# Designing an antibody against a Pseudonocardiaceae zinc-finger domain-containing protein

Target: MGPFRWQQAEGRRHAYHVEKTATPHPGIAFAALCGAEVTPEERDFIELSGWWHDPTCWSCDREWRVRAGFPDHDIPPLPKA

Starting antibody Fv, each chain numbered sequentially: VH: QVQLQQPGTDLVKPGASVKLSCKASGYISDDEYFHWVKQRPGQGLEWIGNIFPLSGKVNQNEKFKNKATLTVDKSSSTAYMHLSSLTSEDSAVYYCAIGLGQYIYWGQGTTLTVSS VL: DIVMTQSQKFMSTSVGDRVSVTCKASQNVGNSLAWYQQKPGQSPKALIYSASYRASGVPDRFTGSGSGTDFTLTISDVQSEDLTEYFCEQSGQNPPTFGGGTKLEIK

Predicted complex (target, then binder):
């Protein structure tokens, strides 16, 4: 399977590797591409038909694009502190 | 390079229908929605709806439920919006957009003119 | 539907100034608020998402603040290329809705 999925947890939308992370469930931590372990809650599984309601984790987005082979100009710079 | 390609203009008669297209190219995730947005001069932006390519799931603004029908061709990464029973109120620029990570990528828009 | 109100349609400013564009939601939208820039003849460009998070490639002079119903886009040290139109958008409730826009013009 093409290897990444997105899941909201702890106020951010995080990316994870499908083969290295069990399907996310409320209350169970998963390892995000940014290096954090994050625990989603029940509210993180409410489907919104519009845009996502939590911000995208910048580091997850960057790491995802690096691993997926995006050209350098499509890779976001490191976030400022 | 991620791009969304839309025809620049389309001219149609009142009462007709039109099918607008939005072709994604570059690296596009298959788990992101294609969104459609309407912009009339001086009136800002209105979200029409979106479609998820893998499942064909459509979420739509009730305002447009009887006006717009959203479809997608997964094999060509092309989203379509069918607008029916056209009136002058439908004359607008129609954008497609896709969220990809933390960015929203927009097509350049199709200017639809409904005129006799 | 949640109505997004940008009370000033036009604002006059000068290069180098600090200007604040406001946006008010008719109901609480939490932090689910984005700001867009749109130049004539172009598609919108995202500046701020989730009320205060700057999109990649957006200069530091753009900052977003607020939560709930009252939101502000602040542009410090205005540049000539910033003299264009700005929209807010809420995505906290379906359907997502946009403000009517605010045009920044040279004083």
């Amino acid at each position: 399977m093409g290897p990444f999925r997105w899941q909201q947890a702890e106020g951010r939308r995080h990316a994870y590797h499908v083969e290295k992370t069990a399907t996310p469930h409320p209350g169970i931590a998963f390892a995000a591409l940014c290096g954090a372990e994050v625990t989603p809650e029940e509210r993180d599984f409410i489907e919104l038909s519009g845009w996502w309601h939590d911000p995208t984790c910048w580091s997850c987005d960057r790491e995802w694009r690096v691993r997926a082979g995006f050209p350098d100009h499509d890779i976001p710079p490191l976030p400022k502190a | 390079q991620v791009q969304l390609q839309q025809p620049g203009t389309d001219l149609v008669k009142p009462g007709a229908s039109v099918k607008l297209s939005c072709k994604a190219s570059g690296y596009i995730s298959d788990d992101e929605y294609f969104h459609w947005v309407k912009q009339r001069p001086g009136q800002g932006l209105e979200w029409i709806g979106n479609i998820f390519p893998l499942s064909g799931k459509v979420n739509q603004n009730e305002k447009f439920k009887n006006k717009a029908t959203l479809t997608v061709d997964k094999s060509s990464s092309t989203a379509y919006m069918h607008l029916s029973s056209l009136t002058s109120e439908d004359s607008a620029v129609y954008y497609c957009a896709i969220g990809l990570g933390q960015y929203i990528y927009w097509g350049q828009g199709t200017t639809l003119t409904v005129s006799s | 539907d949640i109505v997004m109100t940008q009370s000033q349609k036009f604002m006059s400013t000068s290069v180098g100034d600090r200007v604040s564009v406001t946006c008010k939601a008719s109901q609480n939208v939490g932090n689910s608020l984005a700001w867009y820039q749109q130049k004539p003849g172009q598609s919108p460009k995202a500046l701020i998402y989730s009320a205060s998070y700057r999109a990649s490639g957006v200069p530091d002079r753009f900052t977003g603040s607020g939560s709930g119903t009252d939101f502000t886009l602040t542009i410090s040290d205005v540049q000539s290329e910033d003299l264009t139109e700005y929209f807010c958008e809420q995505s906290g409730q379906n359907p997502p809705t946009f403000g009517g826009g605010t045009k920044l013009e040279i004083k």

All structures and outcomes here are model predictions, not experimental results.

## The heavy loops and their surroundings

What happens when heavy Tyr33 goes to Glu, Ile98 to Leu and Gly99 to Arg?

Prediction: Binding is improved, and this mutant becomes the working design. Position 33 gives up its hydrogen bond to target Glu47, and 98 makes no stable contact either way. Arg99 packs against target Arg13 and Trp51 and hydrogen-bonds to the Trp51 backbone, perhaps outweighing repulsion from Arg13.

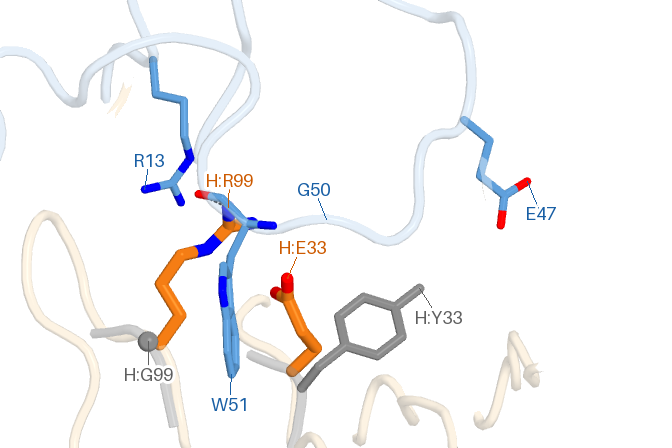
Heavy Gly99 to Arg and Tyr33 to Glu near target Arg13, Glu47 and Trp51 (old side chains gray, new orange, target blue). Each close-up shows one of several predicted models, with close polar atoms joined by dashes; only those that persist from model to model count as bonds in the text.

Does changing light Ala55 to Lys matter?

Prediction: It is predicted to be harmless, but is not kept. Neither side chain holds on to the target.

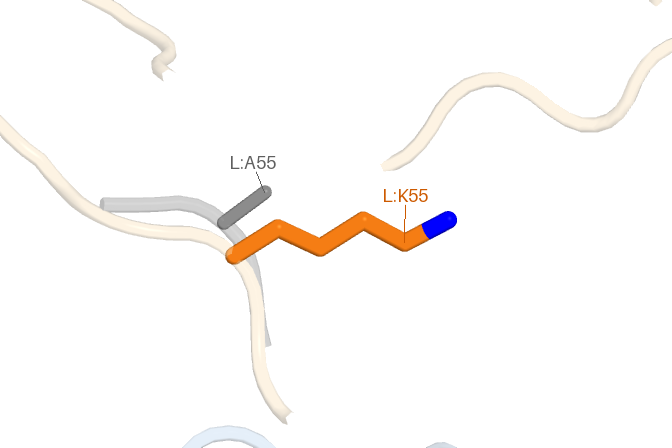
Light Ala55 to Lys, the old binder overlaid on the new pose, with no target residue nearby.

What about heavy Tyr105 to Arg?

Prediction: Binding is greatly reduced, and no reliable complex emerges. Tyr105 was hydrogen-bonded to target Arg65, which another arginine would probably repel.

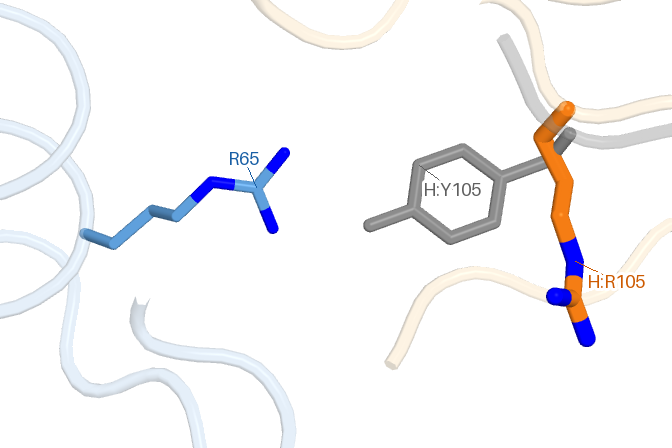
Heavy Tyr105 to Arg, overlaid on the earlier pose, beside target Arg65.

How does heavy Asp30 to Arg fare with Asp31 to Glu and Tyr105 to Leu?

Prediction: This mutant is expected to be a weaker binder. The aspartates' hydrogen bonds to the backbone of target Met1 and Trp6 disappear, and Leu105, lacking a hydroxyl, cannot keep the bond to target Arg65.

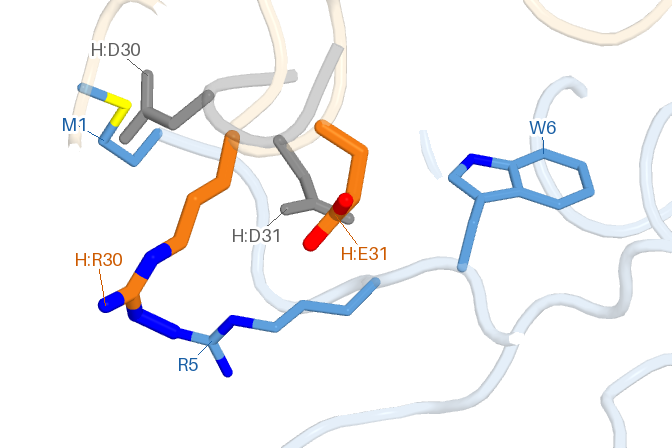
Heavy Asp30 to Arg and Asp31 to Glu near target Met1, Arg5 and Trp6.

Suppose heavy Glu32 goes to Ile, Leu100 to Asp and Gln102 to Phe?

Prediction: The set is predicted to be very harmful, leaving the pose uncertain. Ile32 cannot form the salt bridge to target Arg13, nor Phe102 the side-chain hydrogen bond to target Asp61. Asp100 puts charge where leucine lay against target Trp64.

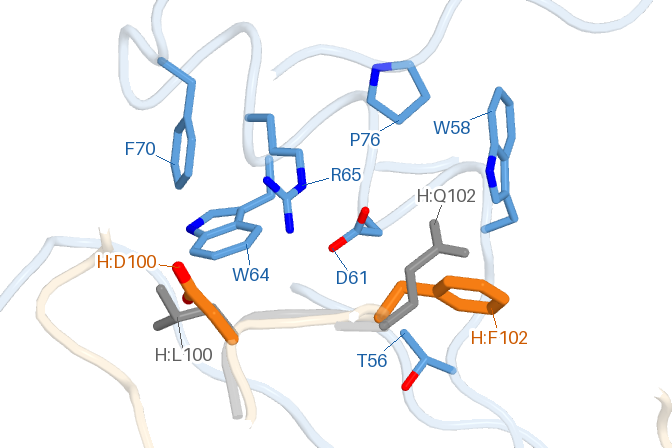
Heavy Gln102 to Phe and Leu100 to Asp near target Asp61, Trp64 and Arg65.

What follows from heavy Asn59 to Thr, heavy Leu100 to Ile and light Tyr53 to Leu?

Prediction: Binding is reduced. Ile100 preserves leucine's contacts, position 59 stays marginal, and light 53 moves from target Pro55 to Trp58. Lost contacts with target Ser49 elsewhere may contribute.

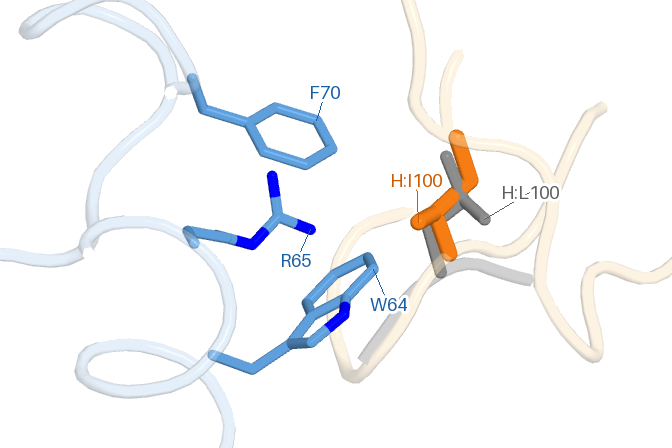
Heavy Leu100 to Ile beside target Trp64, Arg65 and Phe70.

And heavy Tyr27 to Leu, Ile28 to Tyr and Tyr103 to Lys?

Prediction: A weaker binder is expected. Position 27 stays unengaged, while Tyr28 only grazes target Phe70, against which isoleucine packed. Lys103 gains a salt bridge to target Asp74, but the ring's packing on target Arg65 and Pro76 is gone.

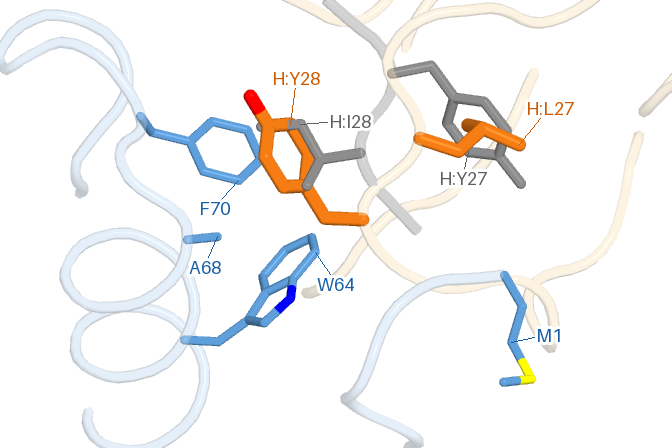
Heavy Ile28 to Tyr and Tyr27 to Leu near target Trp64, Ala68 and Phe70.

What do heavy Glu32 to Asn, Gln102 to Pro and Tyr103 to Glu do?

Prediction: Together they are predicted to be harmful. Neutral Asn32 loses the salt bridge to target Arg13. Pro102 still packs but, lacking both a backbone NH and a polar side chain, drops the hydrogen bonds to target Asp61. Glu103 hardly reaches target Arg65.

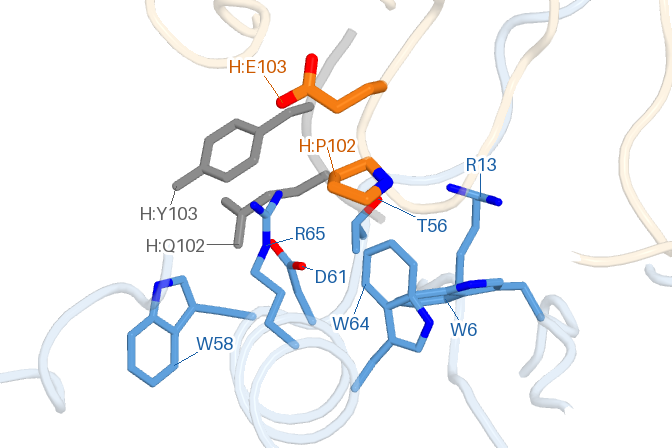
Heavy Gln102 to Pro and Tyr103 to Glu near target Trp58, Asp61 and Arg65.

How do heavy Ser29 to Gly, heavy Gly101 to Ala and light Ala34 to Thr compare?

Prediction: Binding is essentially unchanged, and the working design stays. The pose moves, and position 101 trades backbone hydrogen bonds to target Arg13 and Thr56 for packing on Trp6, Asp61 and Trp64, possibly an even exchange. The other positions lose only faint contacts.

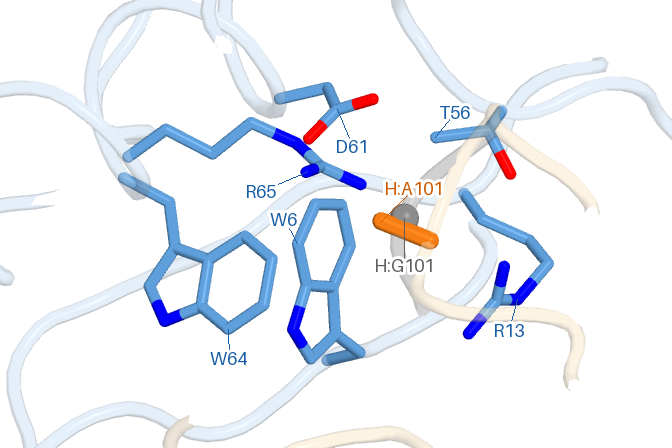
Heavy Gly101 to Ala among target Trp6, Arg13, Thr56, Asp61 and Trp64.

## Around target Trp51 and Trp52

What comes of heavy Ser29 to Pro, Arg99 to Ala and Gln102 to Arg?

Prediction: The mutant is expected to bind more weakly. Pro29 gains a backbone hydrogen bond with target Gly2, but Ala99 seems too short to reach target Trp51. Arg102 keeps its packing yet loses the side-chain hydrogen bond to target Asp61.

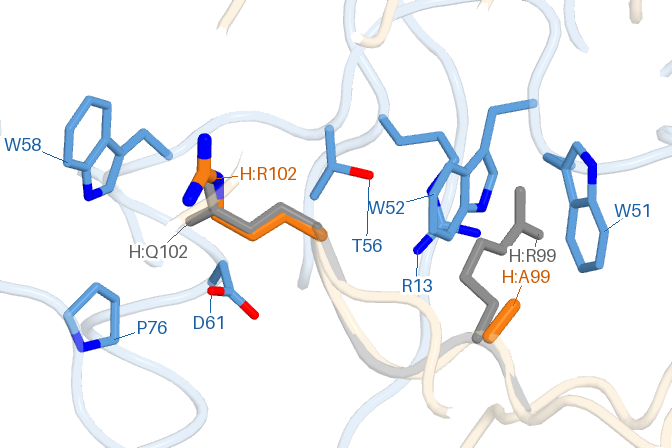
Heavy Gln102 to Arg and Arg99 to Ala near target Arg13, Trp51 and Asp61.

What is the effect of heavy Ala97 to Val alone?

Prediction: The substitution is predicted to be harmful. Both residues pack against target Trp51, so the contacts explain little; the branched valine may crowd the ring.

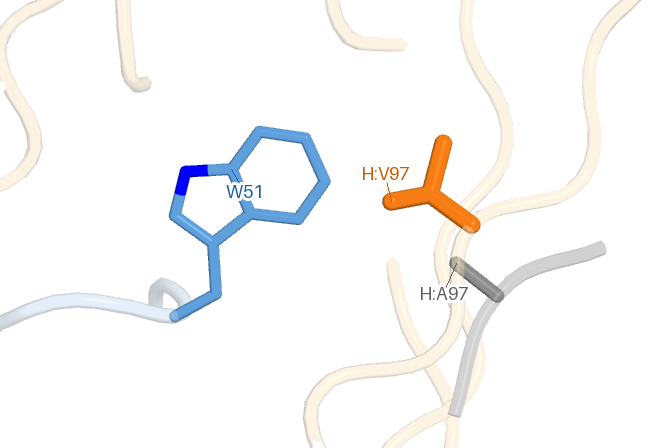
Heavy Ala97 to Val beside target Trp51.

What if heavy Tyr103 goes to Val, heavy Ile104 to Thr and light Glu89 to Asp?

Prediction: Binding is reduced, and the antibody sits differently. Val103 loses target Pro76, polar Thr104 leaves target Trp51 and Trp52, and the shorter Asp89 no longer hydrogen-bonds to Trp51.

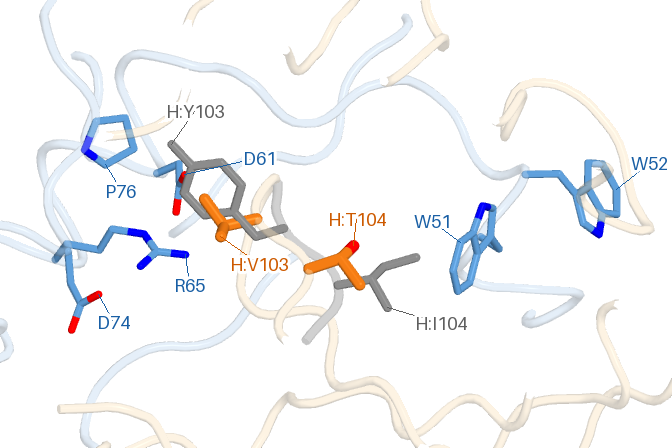
Heavy Tyr103 to Val and Ile104 to Thr near target Trp51, Trp52, Arg65 and Pro76.

How does heavy Arg99 to Val fare with light Ala55 to Lys and light Gly92 to Ser?

Prediction: A stronger binder is expected, and all three enter the working design. Val99 packs against target Gly50 and Trp51 without placing positive charge beside Arg13, a plausible advantage. Lys55 makes no stable contact, and Ser92 just brushes target Trp52. In the shifted pose, heavy Glu33 engages target Ser49 and Gly50.

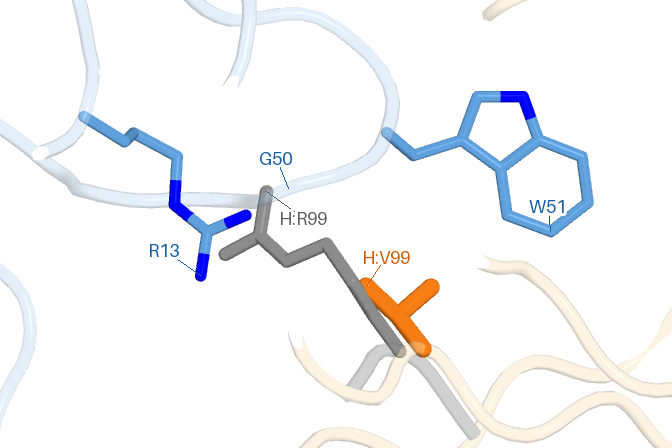
Heavy Arg99 to Val beside target Arg13, Gly50 and Trp51.

What about heavy Glu33 to Tyr, heavy Tyr103 to Gln and light Asn94 to Ile?

Prediction: Binding is sharply reduced, with no dependable placement on the target. Glu33 had hydrogen-bonded to target Ser49 and Gly50, Tyr103 had packed on Arg65 and Pro76, and Asn94 on Trp52. Any of these changes could be responsible.

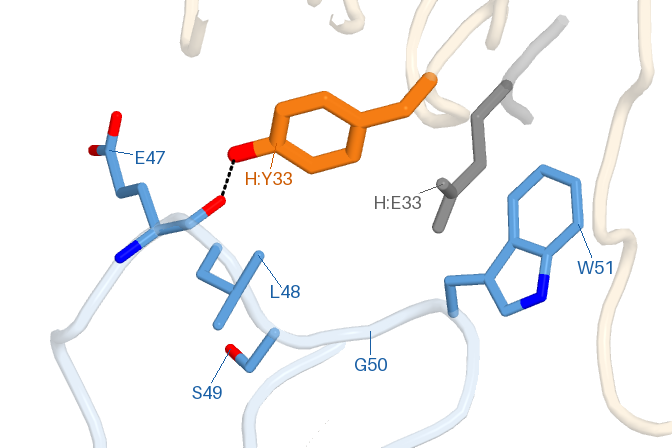
Heavy Glu33 to Tyr near target Ser49, Gly50 and Trp51.

## The target's N-terminus and His53

Where do heavy Asp30 to Glu, Leu54 to Tyr and Tyr105 to Arg lead?

Prediction: This is expected to be a much weaker binder, its pose unresolved. Asp30 had bonded to target Gly2, Phe4, Arg5 and Trp64, and Leu54 had rested on Met1 and Arg5. Arg105 was very damaging alone, so the others are hard to judge.

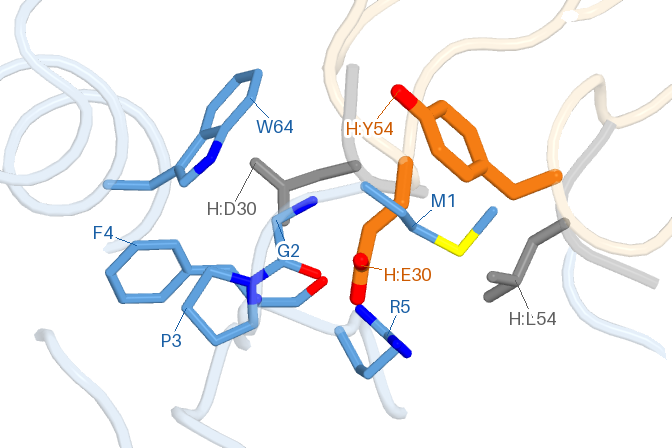
Heavy Asp30 to Glu and Leu54 to Tyr, overlaid on the earlier pose, near target Met1, Phe4 and Arg5.

Does light Ser92 to Ile make a difference?

Prediction: It is predicted to be helpful and joins the working design. A glancing contact with target Trp52 gives way to hydrogen bonds from the backbone of Ile92 to target His53, although heavy Asp30 loses its salt bridge to target Arg5. Isoleucine may act by settling the loop's shape.

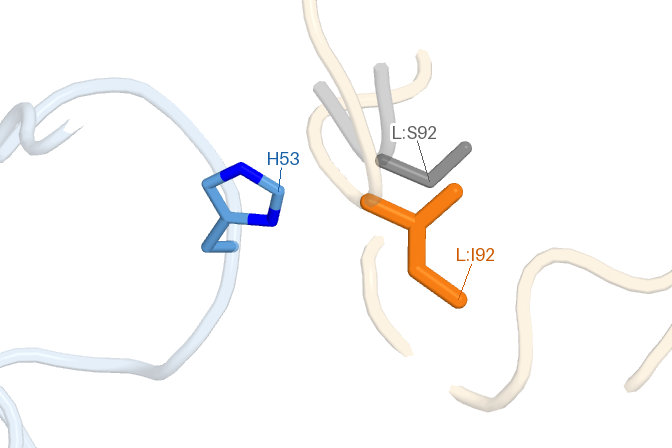
Light Ser92 to Ile beside target His53.

What happens with heavy Ile28 to Val, Asp30 to Glu and Asp31 to Val?

Prediction: Binding is greatly reduced. The smaller Val28 leaves target Ala68, Gly69 and Phe70. Glu30 keeps target Trp64 but loses the backbone of Gly2 and Phe4, and Val31 lets go of target Arg5 and Trp6.

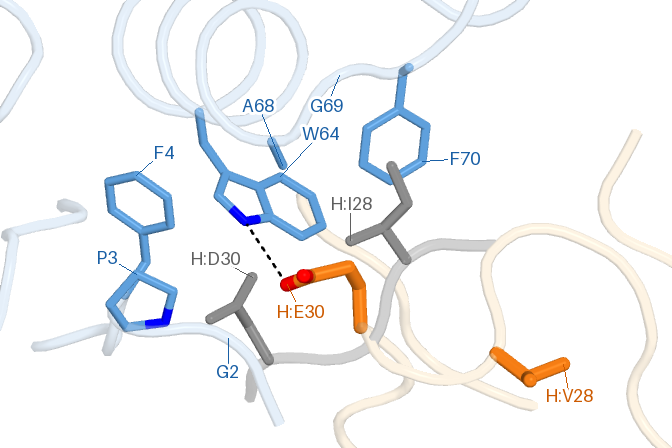
Heavy Asp30 to Glu and Ile28 to Val near target Gly2, Phe4, Trp64 and Phe70.

## What this target wants

The best design carries heavy Glu33, Leu98 and Val99 with light Lys55 and Ile92. It has a confidently modelled interface and is expected to bind far more strongly than the start.

Its sequence: VH: QVQLQQPGTDLVKPGASVKLSCKASGYISDDEEFHWVKQRPGQGLEWIGNIFPLSGKVNQNEKFKNKATLTVDKSSSTAYMHLSSLTSEDSAVYYCALVLGQYIYWGQGTTLTVSS VL: DIVMTQSQKFMSTSVGDRVSVTCKASQNVGNSLAWYQQKPGQSPKALIYSASYRKSGVPDRFTGSGSGTDFTLTISDVQSEDLTEYFCEQSIQNPPTFGGGTKLEIK

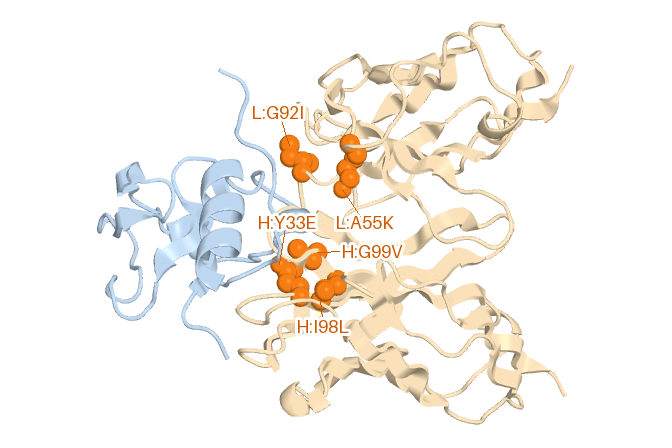
The whole complex, target pale blue and antibody pale orange, with substituted side chains as orange spheres.

The predictions favor enclosing target Trp51 with nonpolar heavy Val99 and Ile104 and a hydrogen bond from light Glu89, while heavy 97 stays small. Beside them, heavy Glu33 bonds to target Ser49 and Gly50, and light Ile92 meets target His53 through its backbone.

The target's N-terminal backbone appears to suit short acidic side chains, heavy Asp30 and Asp31. Its helical face and adjoining loop take aliphatic heavy Ile28 and Leu100, hydrogen-bonding Gln102 at target Asp61, and aromatic Tyr103 against target Arg65 and Pro76. Most of these preferences are inferred from grouped substitutions.

The clearest things to avoid, each predicted harmful alone, are arginine at heavy 105, near target Arg65, and valine at heavy 97, against target Trp51.